Tuning a minibinder against a cork oak protein

The target was ribonuclease 3-like protein 2 from the cork oak, Quercus suber, in a 99-residue sequence that may represent just one domain. Its binding site spanned a long loop near the N-terminus, the C-terminal helix and the neighboring strands, mixing hydrophobic side chains with charged ones.

Target sequence: MPTNVGRLDFSFGLNKSFEIDGAKQKLHELCGKKKWPKPIYSLEKDEGPPQDKKYVSSVQIPTVDDILYIEGDEKSTVKEAQNSAASWIICALQESNYL

Starting binder, 84 residues: SERERRRRLLLREMEELYNNYEEFKREKEEELEEVERELEEARGGDGEEVRRLEKRARQLRRMLFVAKMRFKREMRKLRRELAQ

The binder met this site mostly through its second helix, with a little help from the first. Every structure and binding change described here came from a computational model, and none was observed in an experiment. Each design was built on, and compared with, the best one up to that point, called the current lead.

Design 1. Per the model, changing the binder's arginine 70 to tyrosine probably did not alter affinity for the target. Arg70, on the second helix, had rested against the target's Leu8 and Ser96, where the N-terminal loop met the C-terminal helix. Tyrosine kept both contacts and added the target's Phe10. An aromatic ring is a reasonable partner for leucine and phenylalanine, but the extra contact brought no clear gain, and the starting binder remained the current lead.

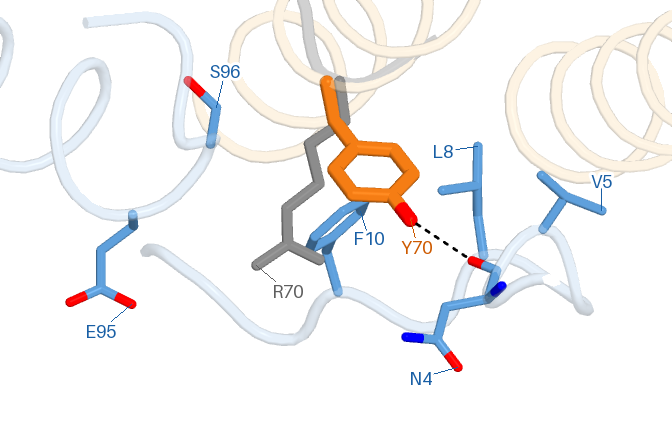
Arginine 70 to tyrosine near the target's Leu8, Phe10 and Ser96, with the old side chain in gray, the new one in orange and target residues in blue. Dashes in these pictures mark polar contacts in a single prediction; the text counts only contacts that most of the models share.

Design 2. With arginine 70 changed to glycine, the binder was predicted to bind about as readily as before. Having no side chain, Gly70 lost the contact with the target's Leu8 and only grazed Val5 and Ser96, while the binder's Arg73 picked up the target's Tyr98. Since both a large ring and no side chain at all were tolerated, arginine was probably contributing little here in the starting binder. The change was not kept.

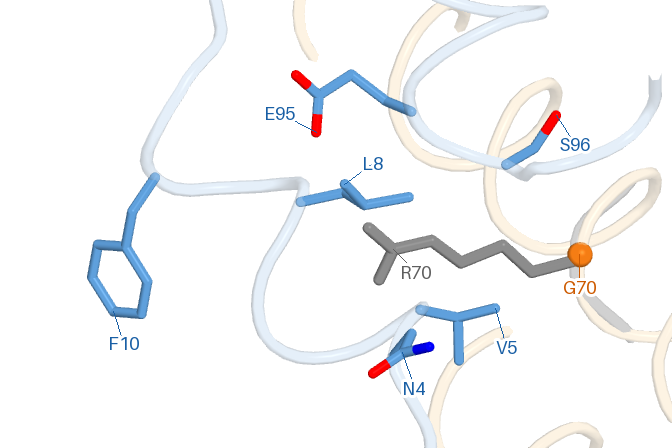
Arginine 70 to glycine, shown with the target's Val5, Leu8 and Ser96.

Design 3. For the variant changing asparagine 20 to methionine and methionine 69 to tyrosine, predicted affinity fell relative to the current lead. On the first helix, Asn20 had only brushed the target's Gly6, whereas Met20 lay against Val5. On the second, Met69 had leaned on the target's Tyr98; Tyr69 instead met Leu68 and hydrogen-bonded to Asp66.

New polar contacts formed elsewhere, but the binder's Val66 lost its packing against the target's Phe12 and Ser96. The bulky ring may have disturbed the fit, though the two changes could not be judged separately. Both were dropped.

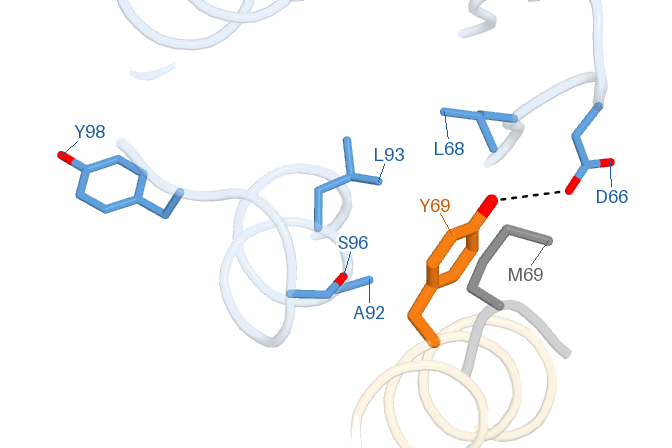
Methionine 69 to tyrosine, shown with the target's Asp66, Leu68 and Tyr98.

Design 4. Changing lysine 68 to arginine and methionine 69 to leucine in the binder strengthened predicted binding. Lys68 had made no lasting contact, but Arg68 formed a salt bridge with the target's Asp66 and a hydrogen bond to the backbone of Ile67. Arginine's broad, charged tip is well suited to serving two such partners. Next door, Leu69 kept methionine's contact with the target's Tyr98 and added Ser96.

The binder's Phe65 also reached the target's Ile89, and its Lys72 bonded to the backbone of Asp65, although a couple of packing contacts were lost. Either change could have driven the gain, and both went forward in the new current lead.

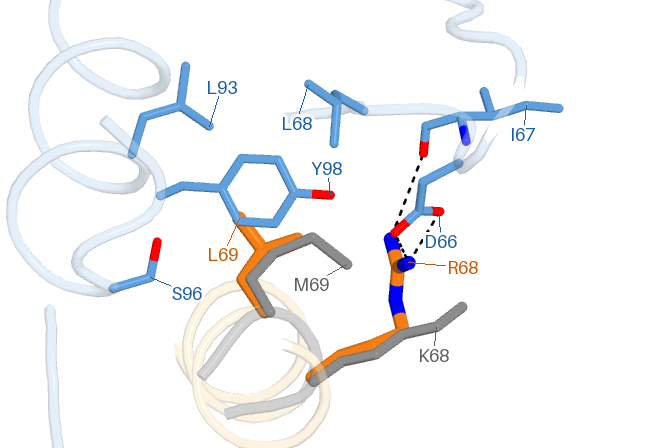
Lysine 68 to arginine and methionine 69 to leucine, shown with the target's Asp66, Ile67, Ser96 and Tyr98.

Design 5. Relative to the current lead, changing leucine 69 to phenylalanine seemed to disfavor complex formation in the model. The ring still touched the target's Tyr98, but gave up Ser96 for Asp66 and Leu68. Three other contacts vanished: binder Arg62 with target Ile70, binder Phe65 with target Ile89, and binder Lys72 with the backbone of target Asp65. Taken with design 3, this suggested that an aromatic ring at 69 was too bulky to let its neighbors settle. Leucine stayed.

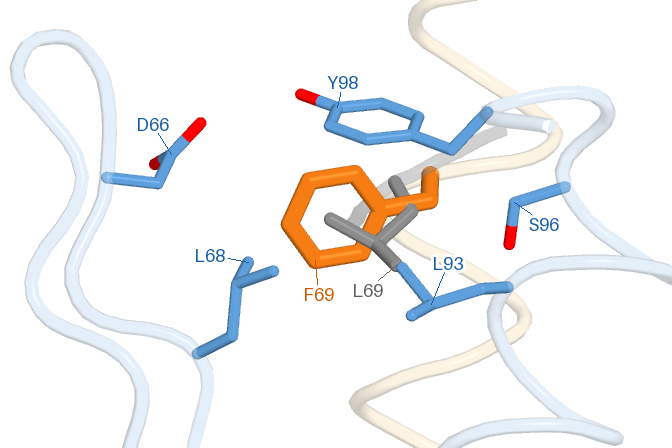
Leucine 69 to phenylalanine, shown with the target's Asp66, Leu68, Ser96 and Tyr98.

Design 6. According to the model, changing lysine 72 to asparagine probably left affinity where it was. Lys72, on the second helix, had made a salt bridge with the target's Asp66 and a hydrogen bond to the backbone of Asp65. The shorter, neutral asparagine lost both and merely skimmed Asp66 and Tyr98. Surface salt bridges compete with water and often add little, and the binder's Arg68 may have been partner enough for this acidic loop. The current lead kept its lysine.

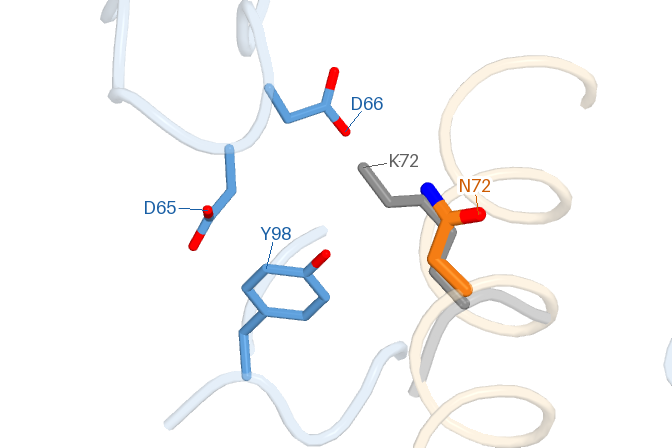
Lysine 72 to asparagine, shown with the target's Asp65, Asp66 and Tyr98.

Design 7. Once alanine 67 was changed to methionine, the binder was expected to bind the target less readily. Ala67 had sat against the target's Phe10, and methionine extended that contact to Leu8. Two new contacts appeared elsewhere, but the binder's Leu17 came away from the target's Val5, and its Arg73 lost a hydrogen bond to the backbone of Asn97. The longer side chain may have crowded the N-terminal loop despite matching its hydrophobic character. Alanine was retained.

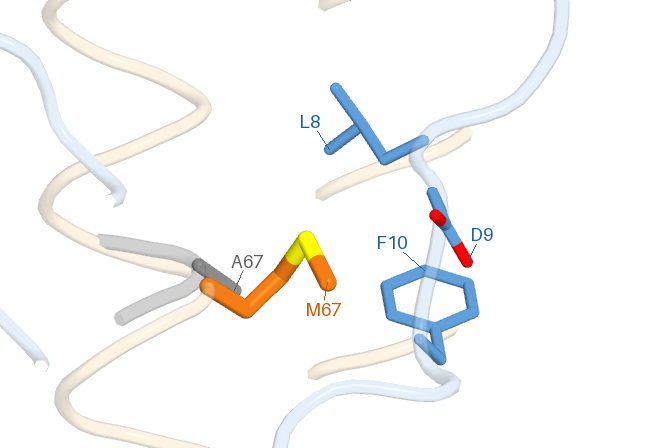
Alanine 67 to methionine, shown with the target's Leu8 and Phe10.

Design 8. For the variant changing phenylalanine 24 to tyrosine and arginine 70 to lysine, computed affinity rose above that of the current lead. On the first helix, Tyr24 kept phenylalanine's contact with the target's Phe10 and added Ser11. In the current lead, Arg70 had touched the target's Ser96, formed a salt bridge with Glu95 and bonded to the backbones of Asp9 and Glu95.

Lys70 preserved the salt bridge, the Asp9 bond and the Ser96 contact, swapped the Glu95 backbone bond for one to Ser11, and lay against Leu8, Phe10 and Glu95. A slim chain ending in a compact charge plausibly suited this junction of loop and helix, though Tyr24 may have contributed as much or more. The pair was carried forward.

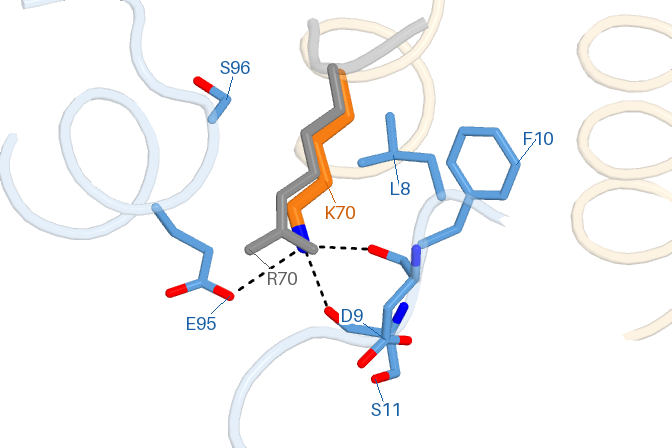
Arginine 70 to lysine, shown with the target's Leu8, Asp9, Phe10, Ser11 and Glu95.

Design 9. Changing glutamine 59 to aspartate in the binder left predicted binding essentially as it was. Gln59, on the second helix, had no stable partner in this lead, while Asp59 touched the target's Leu14. A charged carboxylate has little to offer a leucine, which may be why the new contact made no clear difference. The change was set aside.

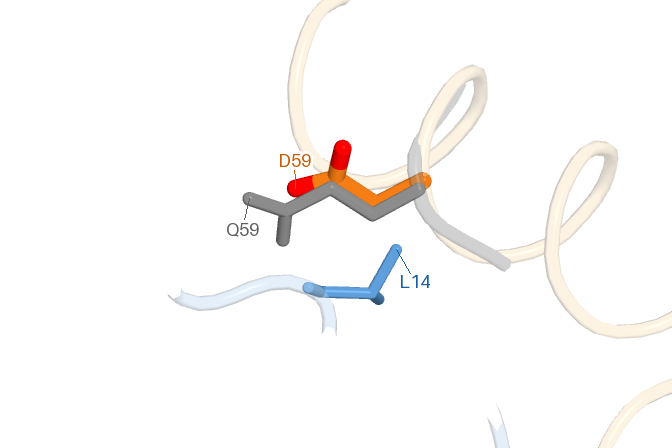
Glutamine 59 to aspartate, shown with the target's Leu14.

Design 10. Compared with the current lead, changing leucine 69 to alanine and lysine 70 to arginine seemed, in the model, to strongly disfavor complex formation. Ala69 still touched the target's Tyr98 but no longer reached Ser96. Arg70 kept the Glu95 salt bridge and most of the packing, yet traded lysine's bonds to the backbones of Asp9 and Ser11 for one to that of Glu95.

Farther off, the binder's Arg61 lost a salt bridge with the target's Glu71, and its Arg62 and Lys72 each lost a contact. Too little bulk at 69 and a looser hold on the loop could both have mattered, and the large drop could not be assigned to either. Neither was kept.

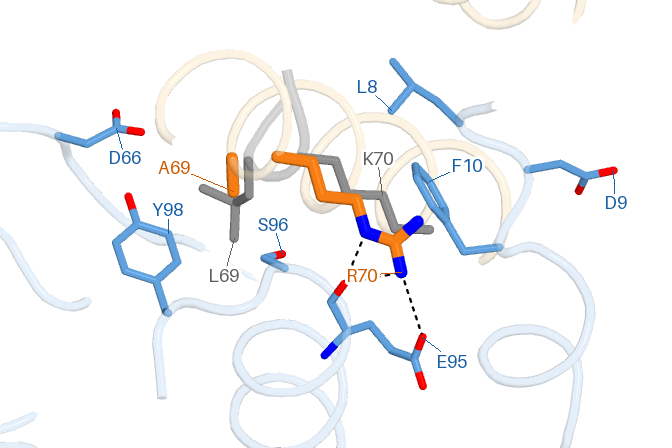
Leucine 69 to alanine and lysine 70 to arginine, shown with the target's Asp9, Glu95, Ser96 and Tyr98.

Design 11. The model indicated that changing glutamate 74 to tyrosine probably had no real effect on affinity. Both side chains, one turn along the helix from position 70, lay against the target's Leu8. A ring might look like the better match for leucine, but it found no additional partner, so Glu74 remained.

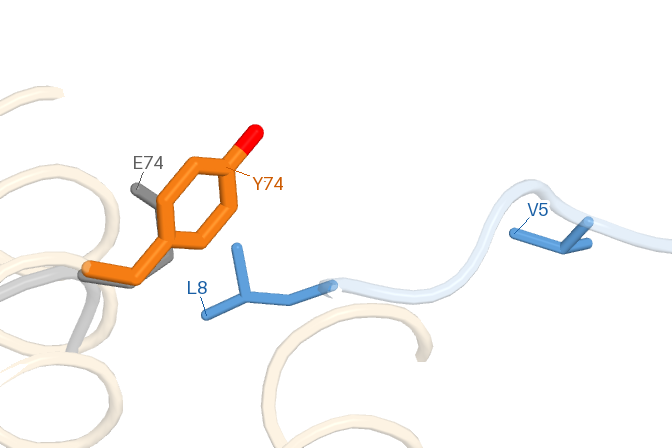
Glutamate 74 to tyrosine, shown with the target's Val5 and Leu8.

Design 12. With arginine 73 changed to valine, the binder was predicted to bind more readily. Arg73 had lain against Asn97 and Tyr98 at the target's C-terminal end and hydrogen-bonded to the Asn97 backbone. Valine kept both packing contacts without the bond, and the binder's Gln59 gained a contact with the target's Leu14. A small hydrophobic group may have covered this patch at less cost than a long, flexible, charged one that had to shed water. This became the current lead.

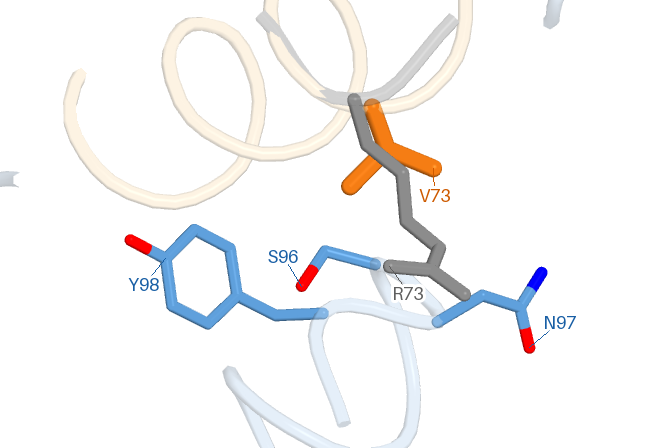
Arginine 73 to valine, shown with the target's Asn97 and Tyr98.

Design 13. For the variant changing phenylalanine 71 to tyrosine and valine 73 back to arginine, modelled affinity dropped. Phe71, on the second helix, had just grazed the target's Phe10, and Tyr71 settled more firmly against it. Arg73 regained its bond to the backbone of the target's Asn97 but lost Tyr98. Given design 12, the returning arginine was the likelier cause, although this pair could not prove it. Both changes were discarded.

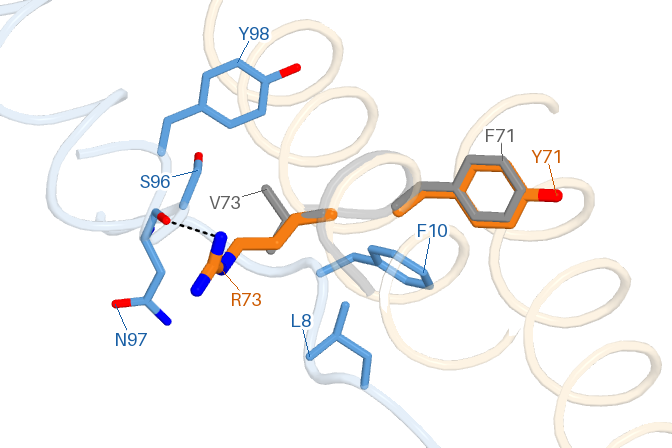
Phenylalanine 71 to tyrosine and valine 73 to arginine, shown with the target's Phe10, Asn97 and Tyr98.

Design 14. Changing glutamine 59 to asparagine and phenylalanine 71 to tyrosine left computed binding about the same. In this lead, Gln59 had touched the target's Leu14 and hydrogen-bonded to both its backbone and Asn15. Asparagine, one carbon shorter, kept only the packing, while Tyr71 made glancing contact with the target's Leu8 and Phe10. Unless the changes offset each other, those hydrogen bonds were worth little. The current lead stood.

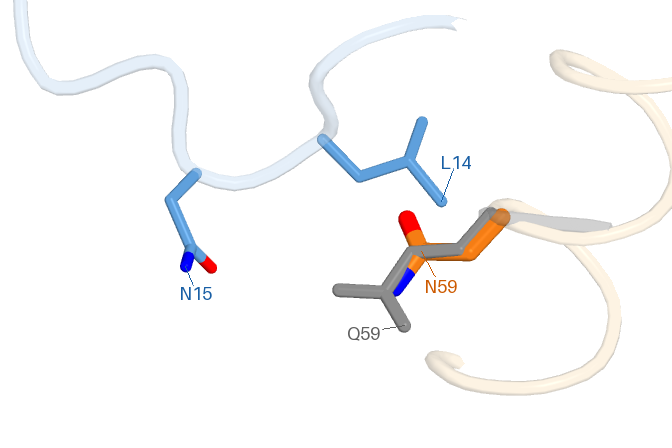
Glutamine 59 to asparagine, shown with the target's Leu14 and Asn15.

Design 15. Against the current lead, changing leucine 9 to methionine and arginine 76 to lysine seemed to leave predicted complex formation unaffected. Position 9, on the first helix, had no persistent contact with either side chain. Arg76 had only brushed the target's Tyr98, and Lys76 lost even that. Conservative changes on the margins probably had little to act on, and neither was adopted.

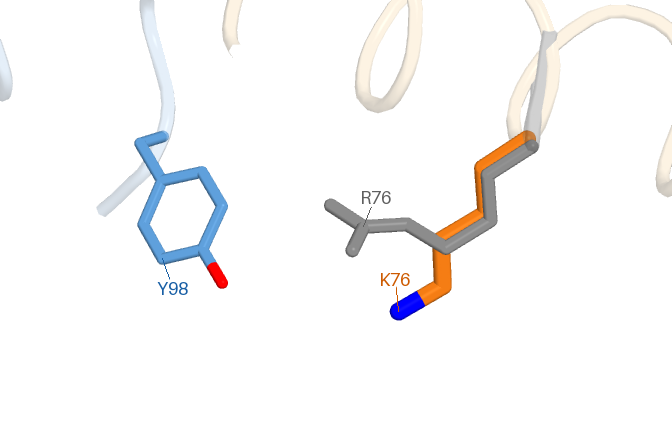
Arginine 76 to lysine, shown with the target's Tyr98.

Design 16. Per the model, changing phenylalanine 71 to tyrosine and arginine 80 to glutamate probably did not shift affinity. Tyr71 again turned a light touch on the target's Phe10 into firmer packing, but its hydroxyl found no hydrogen bond with the target. Position 80, near the binder's C-terminus, had no steady partner with either charge. Neither change was carried forward.

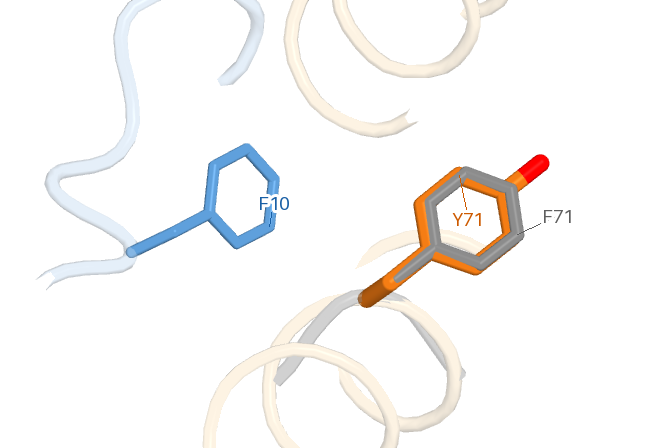
Phenylalanine 71 to tyrosine, shown with the target's Phe10.

The best binder overall was design 12, which was predicted to bind far better than the start and had a confidently modelled interface. It carried five changes: phenylalanine 24 to tyrosine, lysine 68 to arginine, methionine 69 to leucine, arginine 70 to lysine and arginine 73 to valine.

Final sequence: SERERRRRLLLREMEELYNNYEEYKREKEEELEEVERELEEARGGDGEEVRRLEKRARQLRRMLFVARLKFKVEMRKLRRELAQ

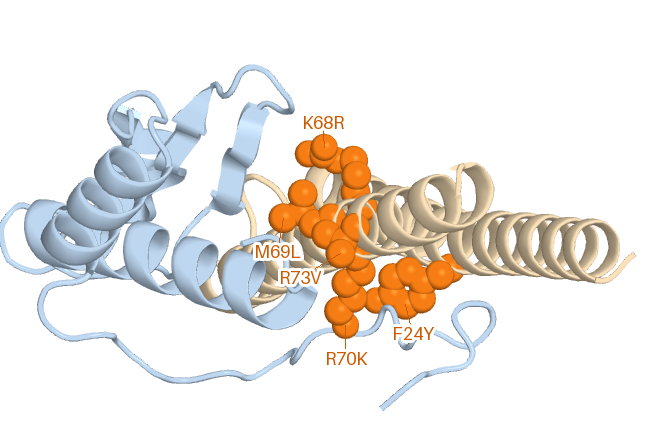
The whole final complex, with the target in pale blue, the binder in pale orange and the side chains that differ from the start as orange spheres.

For this target, the predictions favored a second helix with a hydrophobic center and positive charges around it. The binder's Phe65 and Val66 covered the target's Leu68, Ile70, Phe12 and Ala92, while Arg61 and Arg62 paired with the target's Glu71 and Asp73. These positions were never varied, so their importance was inferred from contacts alone.

Among the binder positions tested, the model preferred a small alanine at 67, a medium-sized leucine at 69 and a compact valine at 73. It also favored Arg68 facing the target's Asp66, Lys70 linking the target's loop backbone to Glu95, and Tyr24 beside the target's Phe10, though these three, like Leu69, arrived in paired changes. The changes tried at 59, 71, 72 and 74 showed no clear benefit. The predictions argued against an aromatic ring at 69, methionine at 67, arginine at 73 and, most strongly, alanine at 69 combined with arginine at 70.